Designing a nanobody against an HxlR-type helix-turn-helix protein

How can a binder grip a surface where opposite charges sit side by side among exposed nonpolar groups? That is the problem posed by this site, formed largely of strands and loops, on an HTH hxlR-type domain-containing protein from an unclassified Phenylobacterium. All structures here are predicted, and every verdict on binding comes from scoring their interfaces, not from measurement.

Target sequence: MRWGDLAADDCPIARVQSVIGDRWTALILRDALRGVTRFDGFHARLACSRMMVSKRLAHLVECGVLEQRPYQFNPVRYDYLPTERGRALGPILKMMAQWGEAWMPKASQA

Starting nanobody: QVQLVETGGGLVQAGGSLRLSCAASGNISSMDNMGWYRQAPGKQRELVAAILKDGSTGYADSVQGRFTISRDNAKNAVYLQMNSLTPEDTAVYFCNARNGNEDYGNYYADYWGQGTQVTVSS

A model of the two together, with the target as the first chain:
């Protein structure tokens, strides 16, 4: 796509957008960093289709943020675990959470 | 705690063979699934072969029929026999061990060796 050049953009924020810059991907990564490893675990936590979860997991693997570990063959099934690169995104997600708590607080949390 | 040390890498001509060894130390009973991964310069680390707790094995398409994974529980070792090597097999090869315990909802144990270089010349 024309935004497929984001990974090669001069701006480093744009390059990060090529990894996590959609509605679902940062949330999948959040859950992976919290220890969710299996497809059904990711899907159960999101209000998106199974196909969308599948595409986002594949995207994160392609970007080197997650790695697959087989836990079954015939058919093959994978755990998805954060890499060193993926864990390095953790502080960024933490800052997003801090900003959200400060500027977008939940009105009904009681 | 588990430590993994790979050996057996080196330089080999195309068509040749190498056998990689991974010696594990520590609590081996916590390592149910083991495998070999490789990383070529500028590429992501990829699965090469895995051997699971139940003894089943799986291979990347690119190595199927040429590579064989095995393990020796008495020696706490896992092996990768690599035959019919091509320059495209050139990479750092990593041993991986992982607990297959399914009660880890928010936890996982994932151990890596330091890697051994395999270079296949034409």
């Amino acid at each position: 796509m024309r935004w497929g050049d984001l990974a090669a953009d001069d701006c480093p924020i744009a390059r990060v957008q090529s990894v996590i810059g959609d509605r679902w991907t940062a949330l999948i990564l959040r859950d992976a960093l919290r220890g969710v490893t299996r497809f059904d675990g990711f899907h159960a936590r999101l209000a998106c289709s199974r196909m969308m979860v599948s595409k986002r997991l594949a995207h994160l693997v392609e970007c080197g943020v997650l790695e697959q570990r087989p836990y079954q063959f015939n058919p093959v099934r994978y755990d998805y675990l954060p890499t060193e690169r993926g864990r390095a995104l953790g502080p960024i997600l933490k800052m997003m959470a801090q900003w959200g708590e400060a500027w977008m607080p939940k009105a009904s949390q009681a | 705690q588990v430590q993994l040390v790979e050996t057996g890498g080196g330089l080999v001509q195309a068509g040749g063979s190498l056998r990689l060894s991974c010696a594990a130390s520590g609590n081996i009973s916590s390592m149910d699934n083991m495998g070999w991964y490789r990383q070529a310069p500028g590429k992501q680390r990829e699965l090469v072969a895995a051997i699971l707790k139940d003894g089943s094995t799986g291979y990347a398409d690119s190595v199927q029929g040429r590579f064989t994974i095995s393990r020796d529980n008495a020696k706490n070792a896992v092996y990768l026999q690599m035959n019919s090597l091509t320059p495209e097999d050139t990479a750092v090869y990593f041993c991986n061990a992982r607990n297959g315990n399914e009660d880890y909802g928010n936890y996982y144990a994932d151990y890596w060796g330091q890697g051994t270089q395999v270079t296949v010349s034409s």

Residues are numbered sequentially along each chain, not by an antibody scheme. At the outset, the nanobody's framework meets target Glu62, Glu67, Arg69 and Pro70. Of its binding loops, CDR2 lies against target Gln72 and Phe73, while CDR3 covers target Arg69, Asp79 and Leu81. Each design is made from, and compared with, the best so far, called the working design.

1. What does S56D do in CDR2, where Ser56 just grazes target Phe73? Prediction: The design is a poorer predicted binder, so Ser56 stays. The aspartate cannot be placed reliably, which leaves the cause uncertain. A charge beside an aromatic ring may be costly to strip of water.

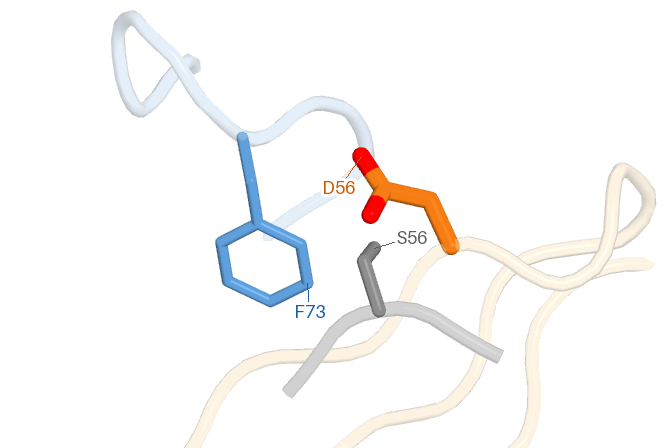
S56D is shown beside target Phe73, with the old side chain gray, the new one orange and target residues blue. In every panel, a dashed line is a polar contact in that particular model; the text follows the consensus of the predictions, so the two can differ.

2. In CDR3, Arg98 rests against target Arg69, Asp79 and Leu81 and forms a salt bridge with Asp79. How does R98Y fare? Prediction: It outperforms the start by a wide margin in silico and becomes the working design. Tyr98 meets the same residues and hydrogen-bonds to Asp79. Its neutral ring probably suits Leu81 and removes a positive charge from beside Arg69, outweighing the lost salt bridge.

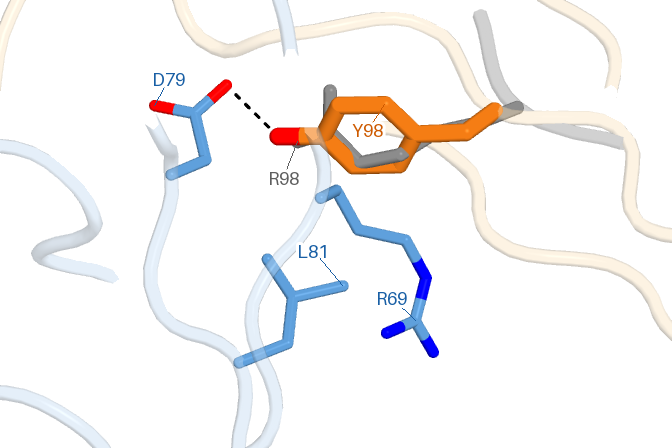
R98Y is shown with target Arg69, Asp79 and Leu81.

3. What follows from G100N, at a CDR3 glycine in only faint contact with target Arg38 and Asp79? Prediction: The calculation favors this design, and Asn100 is carried forward with Tyr98. The asparagine hydrogen-bonds to target Thr37 and Asp79. An amide can both donate and accept such bonds, and it likely reaches partners that glycine cannot.

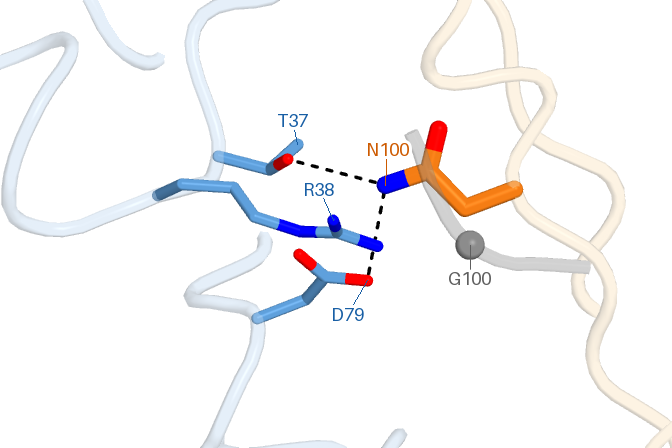
G100N is shown with target Thr37, Arg38 and Asp79.

4. Lys53 in CDR2 has no lasting contact with the target. What is the effect of K53R? Prediction: The score is essentially unchanged, and Lys53 remains. Arginine finds no steady partner either, so exchanging one positive side chain for another seems to matter little here.

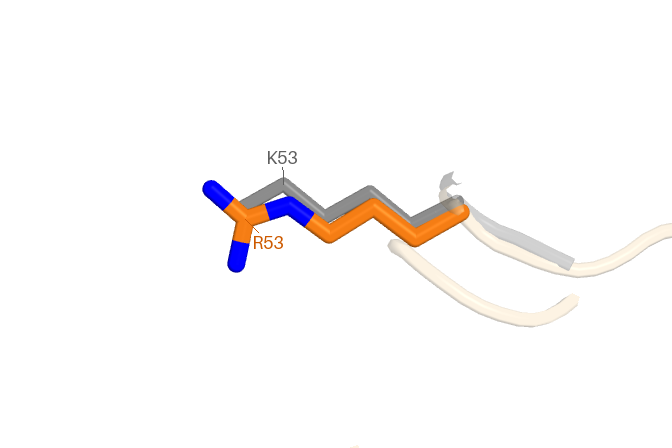
K53R is shown, with no target residue near enough to draw.

5. How does N106K affect the design, given that Asn106 in CDR3 lies against target Gly35? Prediction: The two designs are about level in silico, and the edit is not kept. Lysine only skims Gly35, which suggests that close contact there contributes little.

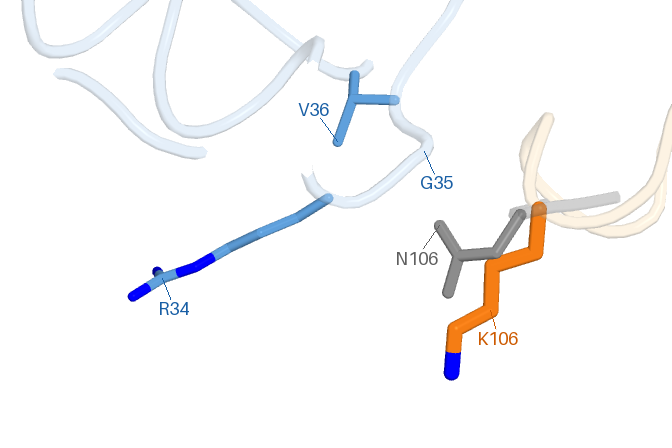
N106K is shown with target Arg34, Gly35 and Val36.

6. Ser29 in CDR1 makes no consistent contact with the target. What comes of S29A? Prediction: The calculation has no real preference, so Ser29 is retained. Alanine likewise stays out of the interface, and the hydroxyl appears to be dispensable.

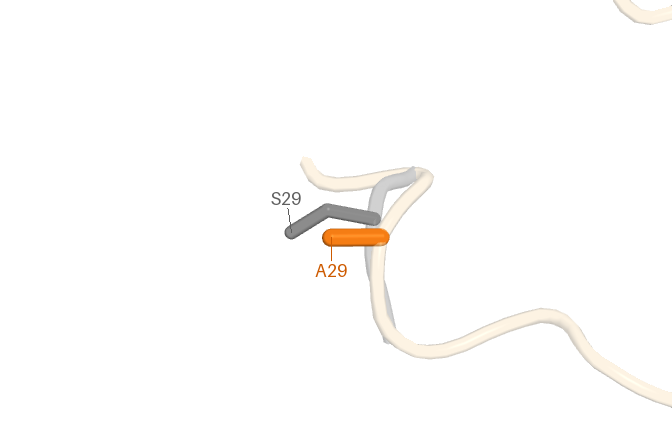
S29A is shown, with no target residue within drawing range.

7. What happens with N101Y, at a CDR3 asparagine that has no steady target partner? Prediction: The design is inferior by the score and is set aside. Tyr101 also has no steady partner, although binder Asn33 gains a hydrogen bond to the backbone of target Pro70. These contacts do not explain the decline.

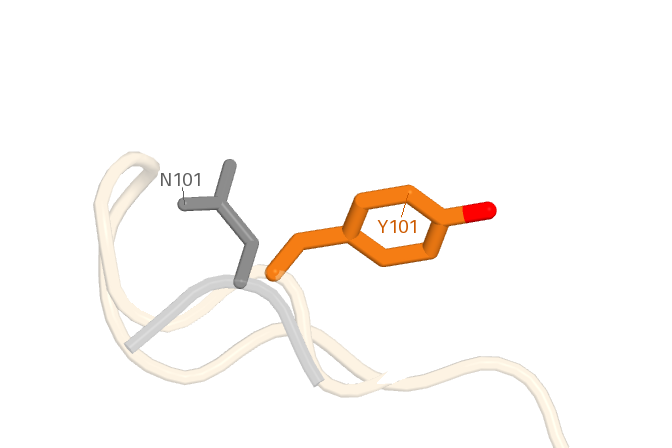
N101Y is shown, with no target residue close enough to include.

8. Tyr108 in CDR3 sits against target Thr37 and Leu81. What does Y108D do? Prediction: It underperforms in silico, and Tyr108 stays. Aspartate holds no steady target contact, while binder Glu102 loses its packing against target Arg38 and binder Asn106 leaves target Gly35. The ring probably both covers Leu81 and steadies the surrounding loop.

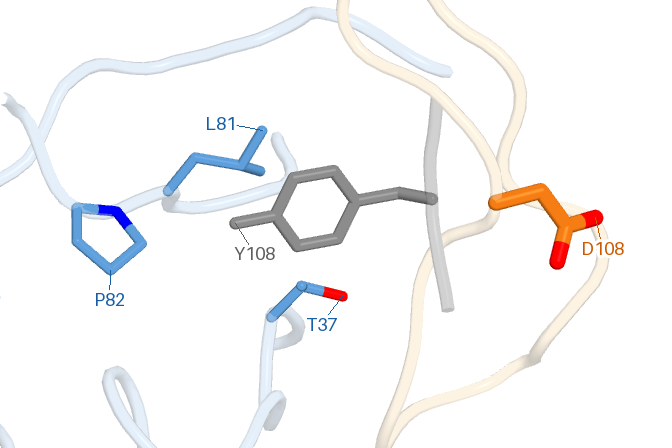
Y108D is shown with target Thr37, Leu81 and Pro82.

9. How does Y108E fare, placing a longer acid where the same tyrosine meets target Thr37 and Leu81? Prediction: The calculation disfavors it relative to the working design. Glutamate makes no lasting contact, and binder Asn106 again leaves target Gly35. Binder Tyr107 now lies against Leu81, apparently without making up the loss. Extra reach seems no substitute for a broad nonpolar face.

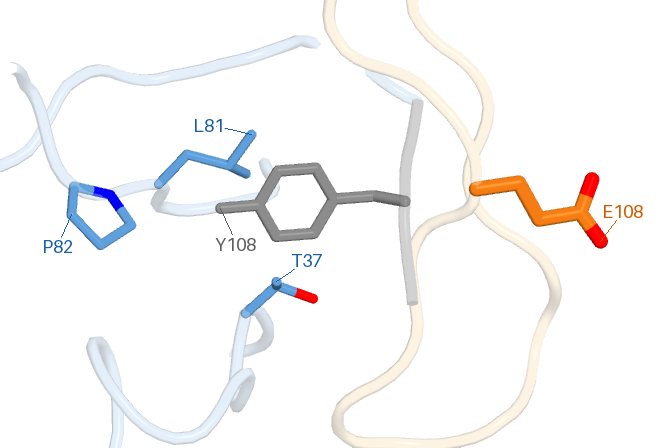
Y108E is shown with target Thr37, Leu81 and Pro82.

10. Gly58 in CDR2 lightly brushes target Phe73. What is the result of G58R? Prediction: This is a far poorer predicted binder, and the glycine remains. Arg58 presses against target Phe73 and Val76, and binder Asn33 hydrogen-bonds to the backbone of target Pro70. However, binder Ala50 and Glu102 lose their packing against target Phe73 and Arg38, respectively. The added bulk probably disturbs how Phe73 is seated.

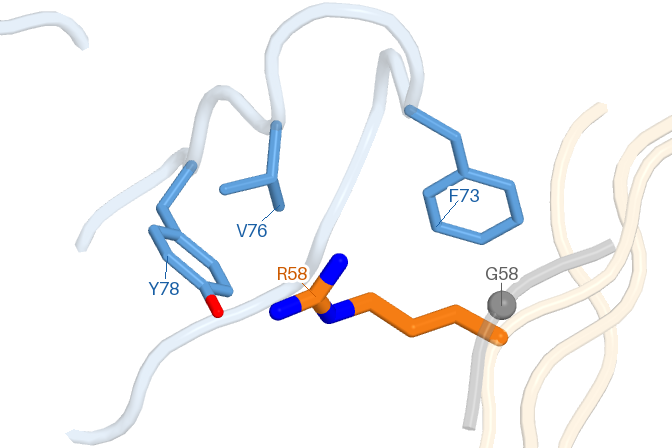
G58R is shown with target Phe73, Val76 and Tyr78.

11. What does N96W do at the base of CDR3, where Asn96 makes marginal contact with target Arg69? Prediction: The design is greatly inferior by the score and is dropped. Tryptophan lies against target Arg69 and Pro70, and binder Asp110 gains packing with Arg69. Meanwhile, binder Asn100 loses its hydrogen bond to target Thr37, and binder Glu102 its packing with target Arg38. The large ring may wedge CDR3 out of position.

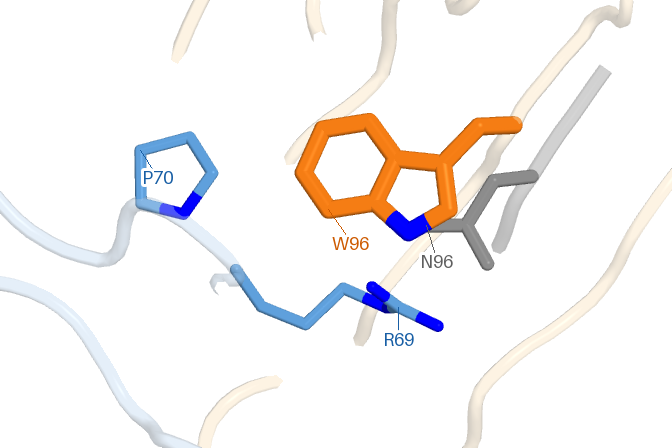
N96W is shown with target Arg69 and Pro70.

12. How does N106Y fare, putting a ring where CDR3 Asn106 meets target Gly35? Prediction: Predicted binding is about the same, so Asn106 stays. Tyrosine contacts target Gly35, Val36 and Arg45, and hydrogen-bonds to that arginine. Why the additions bring no gain is unclear, but together with the lysine result they suggest a tolerant position.

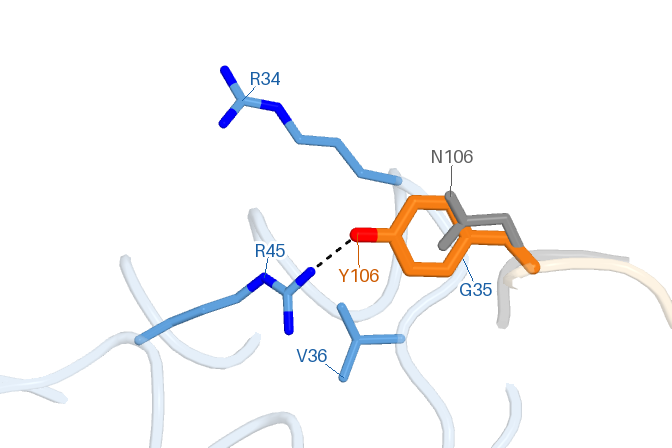
N106Y is shown with target Arg34, Gly35, Val36 and Arg45.

13. What comes of S56P, at the CDR2 serine that grazes target Phe73? Prediction: The design roughly ties with the working design in silico and is not adopted. Proline keeps the glancing contact, while the salt bridge from binder Glu102 to target Arg38 disappears. Since the hydroxyl seems unnecessary, the earlier aspartate more likely suffers from its charge.

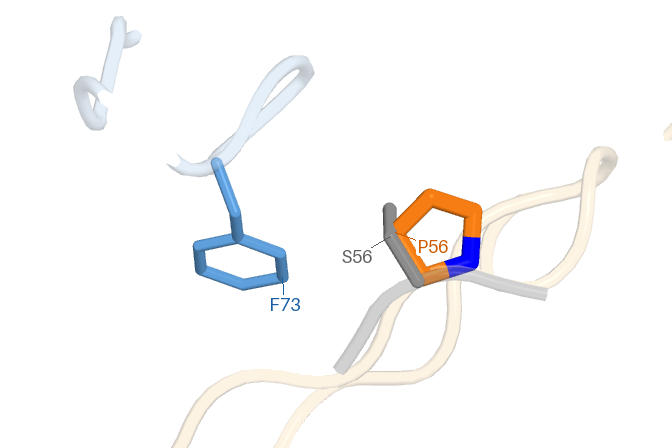
S56P is shown with target Phe73.

14. Asn33 in CDR1 is just within reach of target Pro70 and Tyr71. What does N33A change? Prediction: The score hardly moves, and Asn33 is kept. Alanine retains only a slight touch on Pro70, so the amide appears to add little to this interface.

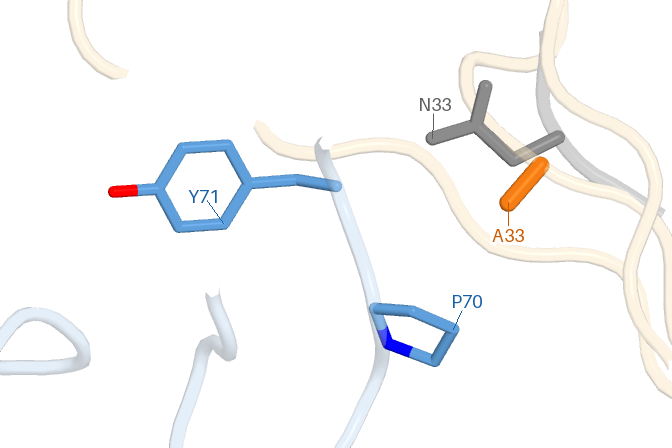
N33A is shown with target Pro70 and Tyr71.

15. How does G58T fare, adding a small branched side chain where the CDR2 glycine brushes target Phe73? Prediction: It is strongly disfavored by the calculation. Threonine contacts target Pro70 and Phe73, and binder Asn33 hydrogen-bonds to the Pro70 backbone. Binder Ala50 and Leu52 lose their packing with target Phe73 and Gln72, respectively, and binder Tyr37 loses its hydrogen bond to the backbone of target Gln68. Threonine is neutral, so crowding is the likelier problem shared with arginine.

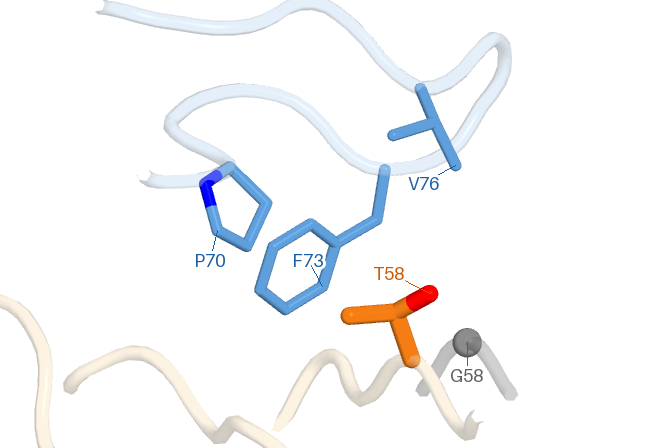
G58T is shown with target Pro70, Phe73 and Val76.

16. Tyr98 in CDR3 lies against target Arg69, Asp79 and Leu81 and hydrogen-bonds to Asp79. What is the effect of Y98D? Prediction: The design underperforms severely in silico, and Tyr98 stays. The aspartate's modelled position is too uncertain to assign contacts. Although an acid might attract Arg69, it would plausibly repel Asp79 and leave Leu81 less covered.

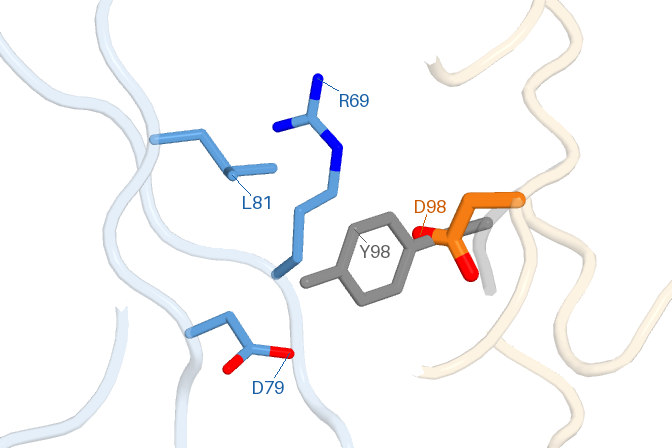
Y98D is shown with target Arg69, Asp79 and Leu81.

The best design overall is R98Y/G100N, a far better predicted binder than the start. Its interface is modelled with moderate confidence.

Final sequence: QVQLVETGGGLVQAGGSLRLSCAASGNISSMDNMGWYRQAPGKQRELVAAILKDGSTGYADSVQGRFTISRDNAKNAVYLQMNSLTPEDTAVYFCNAYNNNEDYGNYYADYWGQGTQVTVSS

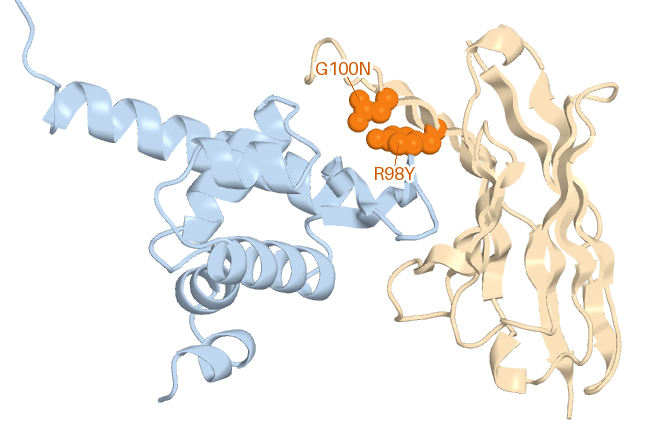
The whole final complex is shown with the target pale blue, the binder pale orange and the side chains of R98Y/G100N as orange spheres.

The predictions favor neutral, hydrogen-bonding side chains beside target Asp79: tyrosine at binder position 98, whose ring also meets target Arg69 and Leu81, and asparagine at 100, which also reaches target Thr37. They favor keeping the aromatic binder Tyr108 over Leu81, and keeping binder Gly58, which seems to leave room for target Phe73 to rest against binder Ala50 and Leu52.

Other modelled contacts are untested by edits. Binder Asp110 and Arg45 form salt bridges with target Arg69 and Glu67, binder Tyr37 and Gln44 hydrogen-bond to the target backbone, and binder Leu47 and Trp112 cover target Pro70 and Arg69.

The calculation disfavors aspartate at binder positions 56 and 98, either acid at 108, added bulk at 58, tryptophan at 96 and tyrosine at 101. It is indifferent to the edits tried at 29, 33, 53 and 106. On this surface, new contacts that come at the expense of existing ones tend to lower predicted binding.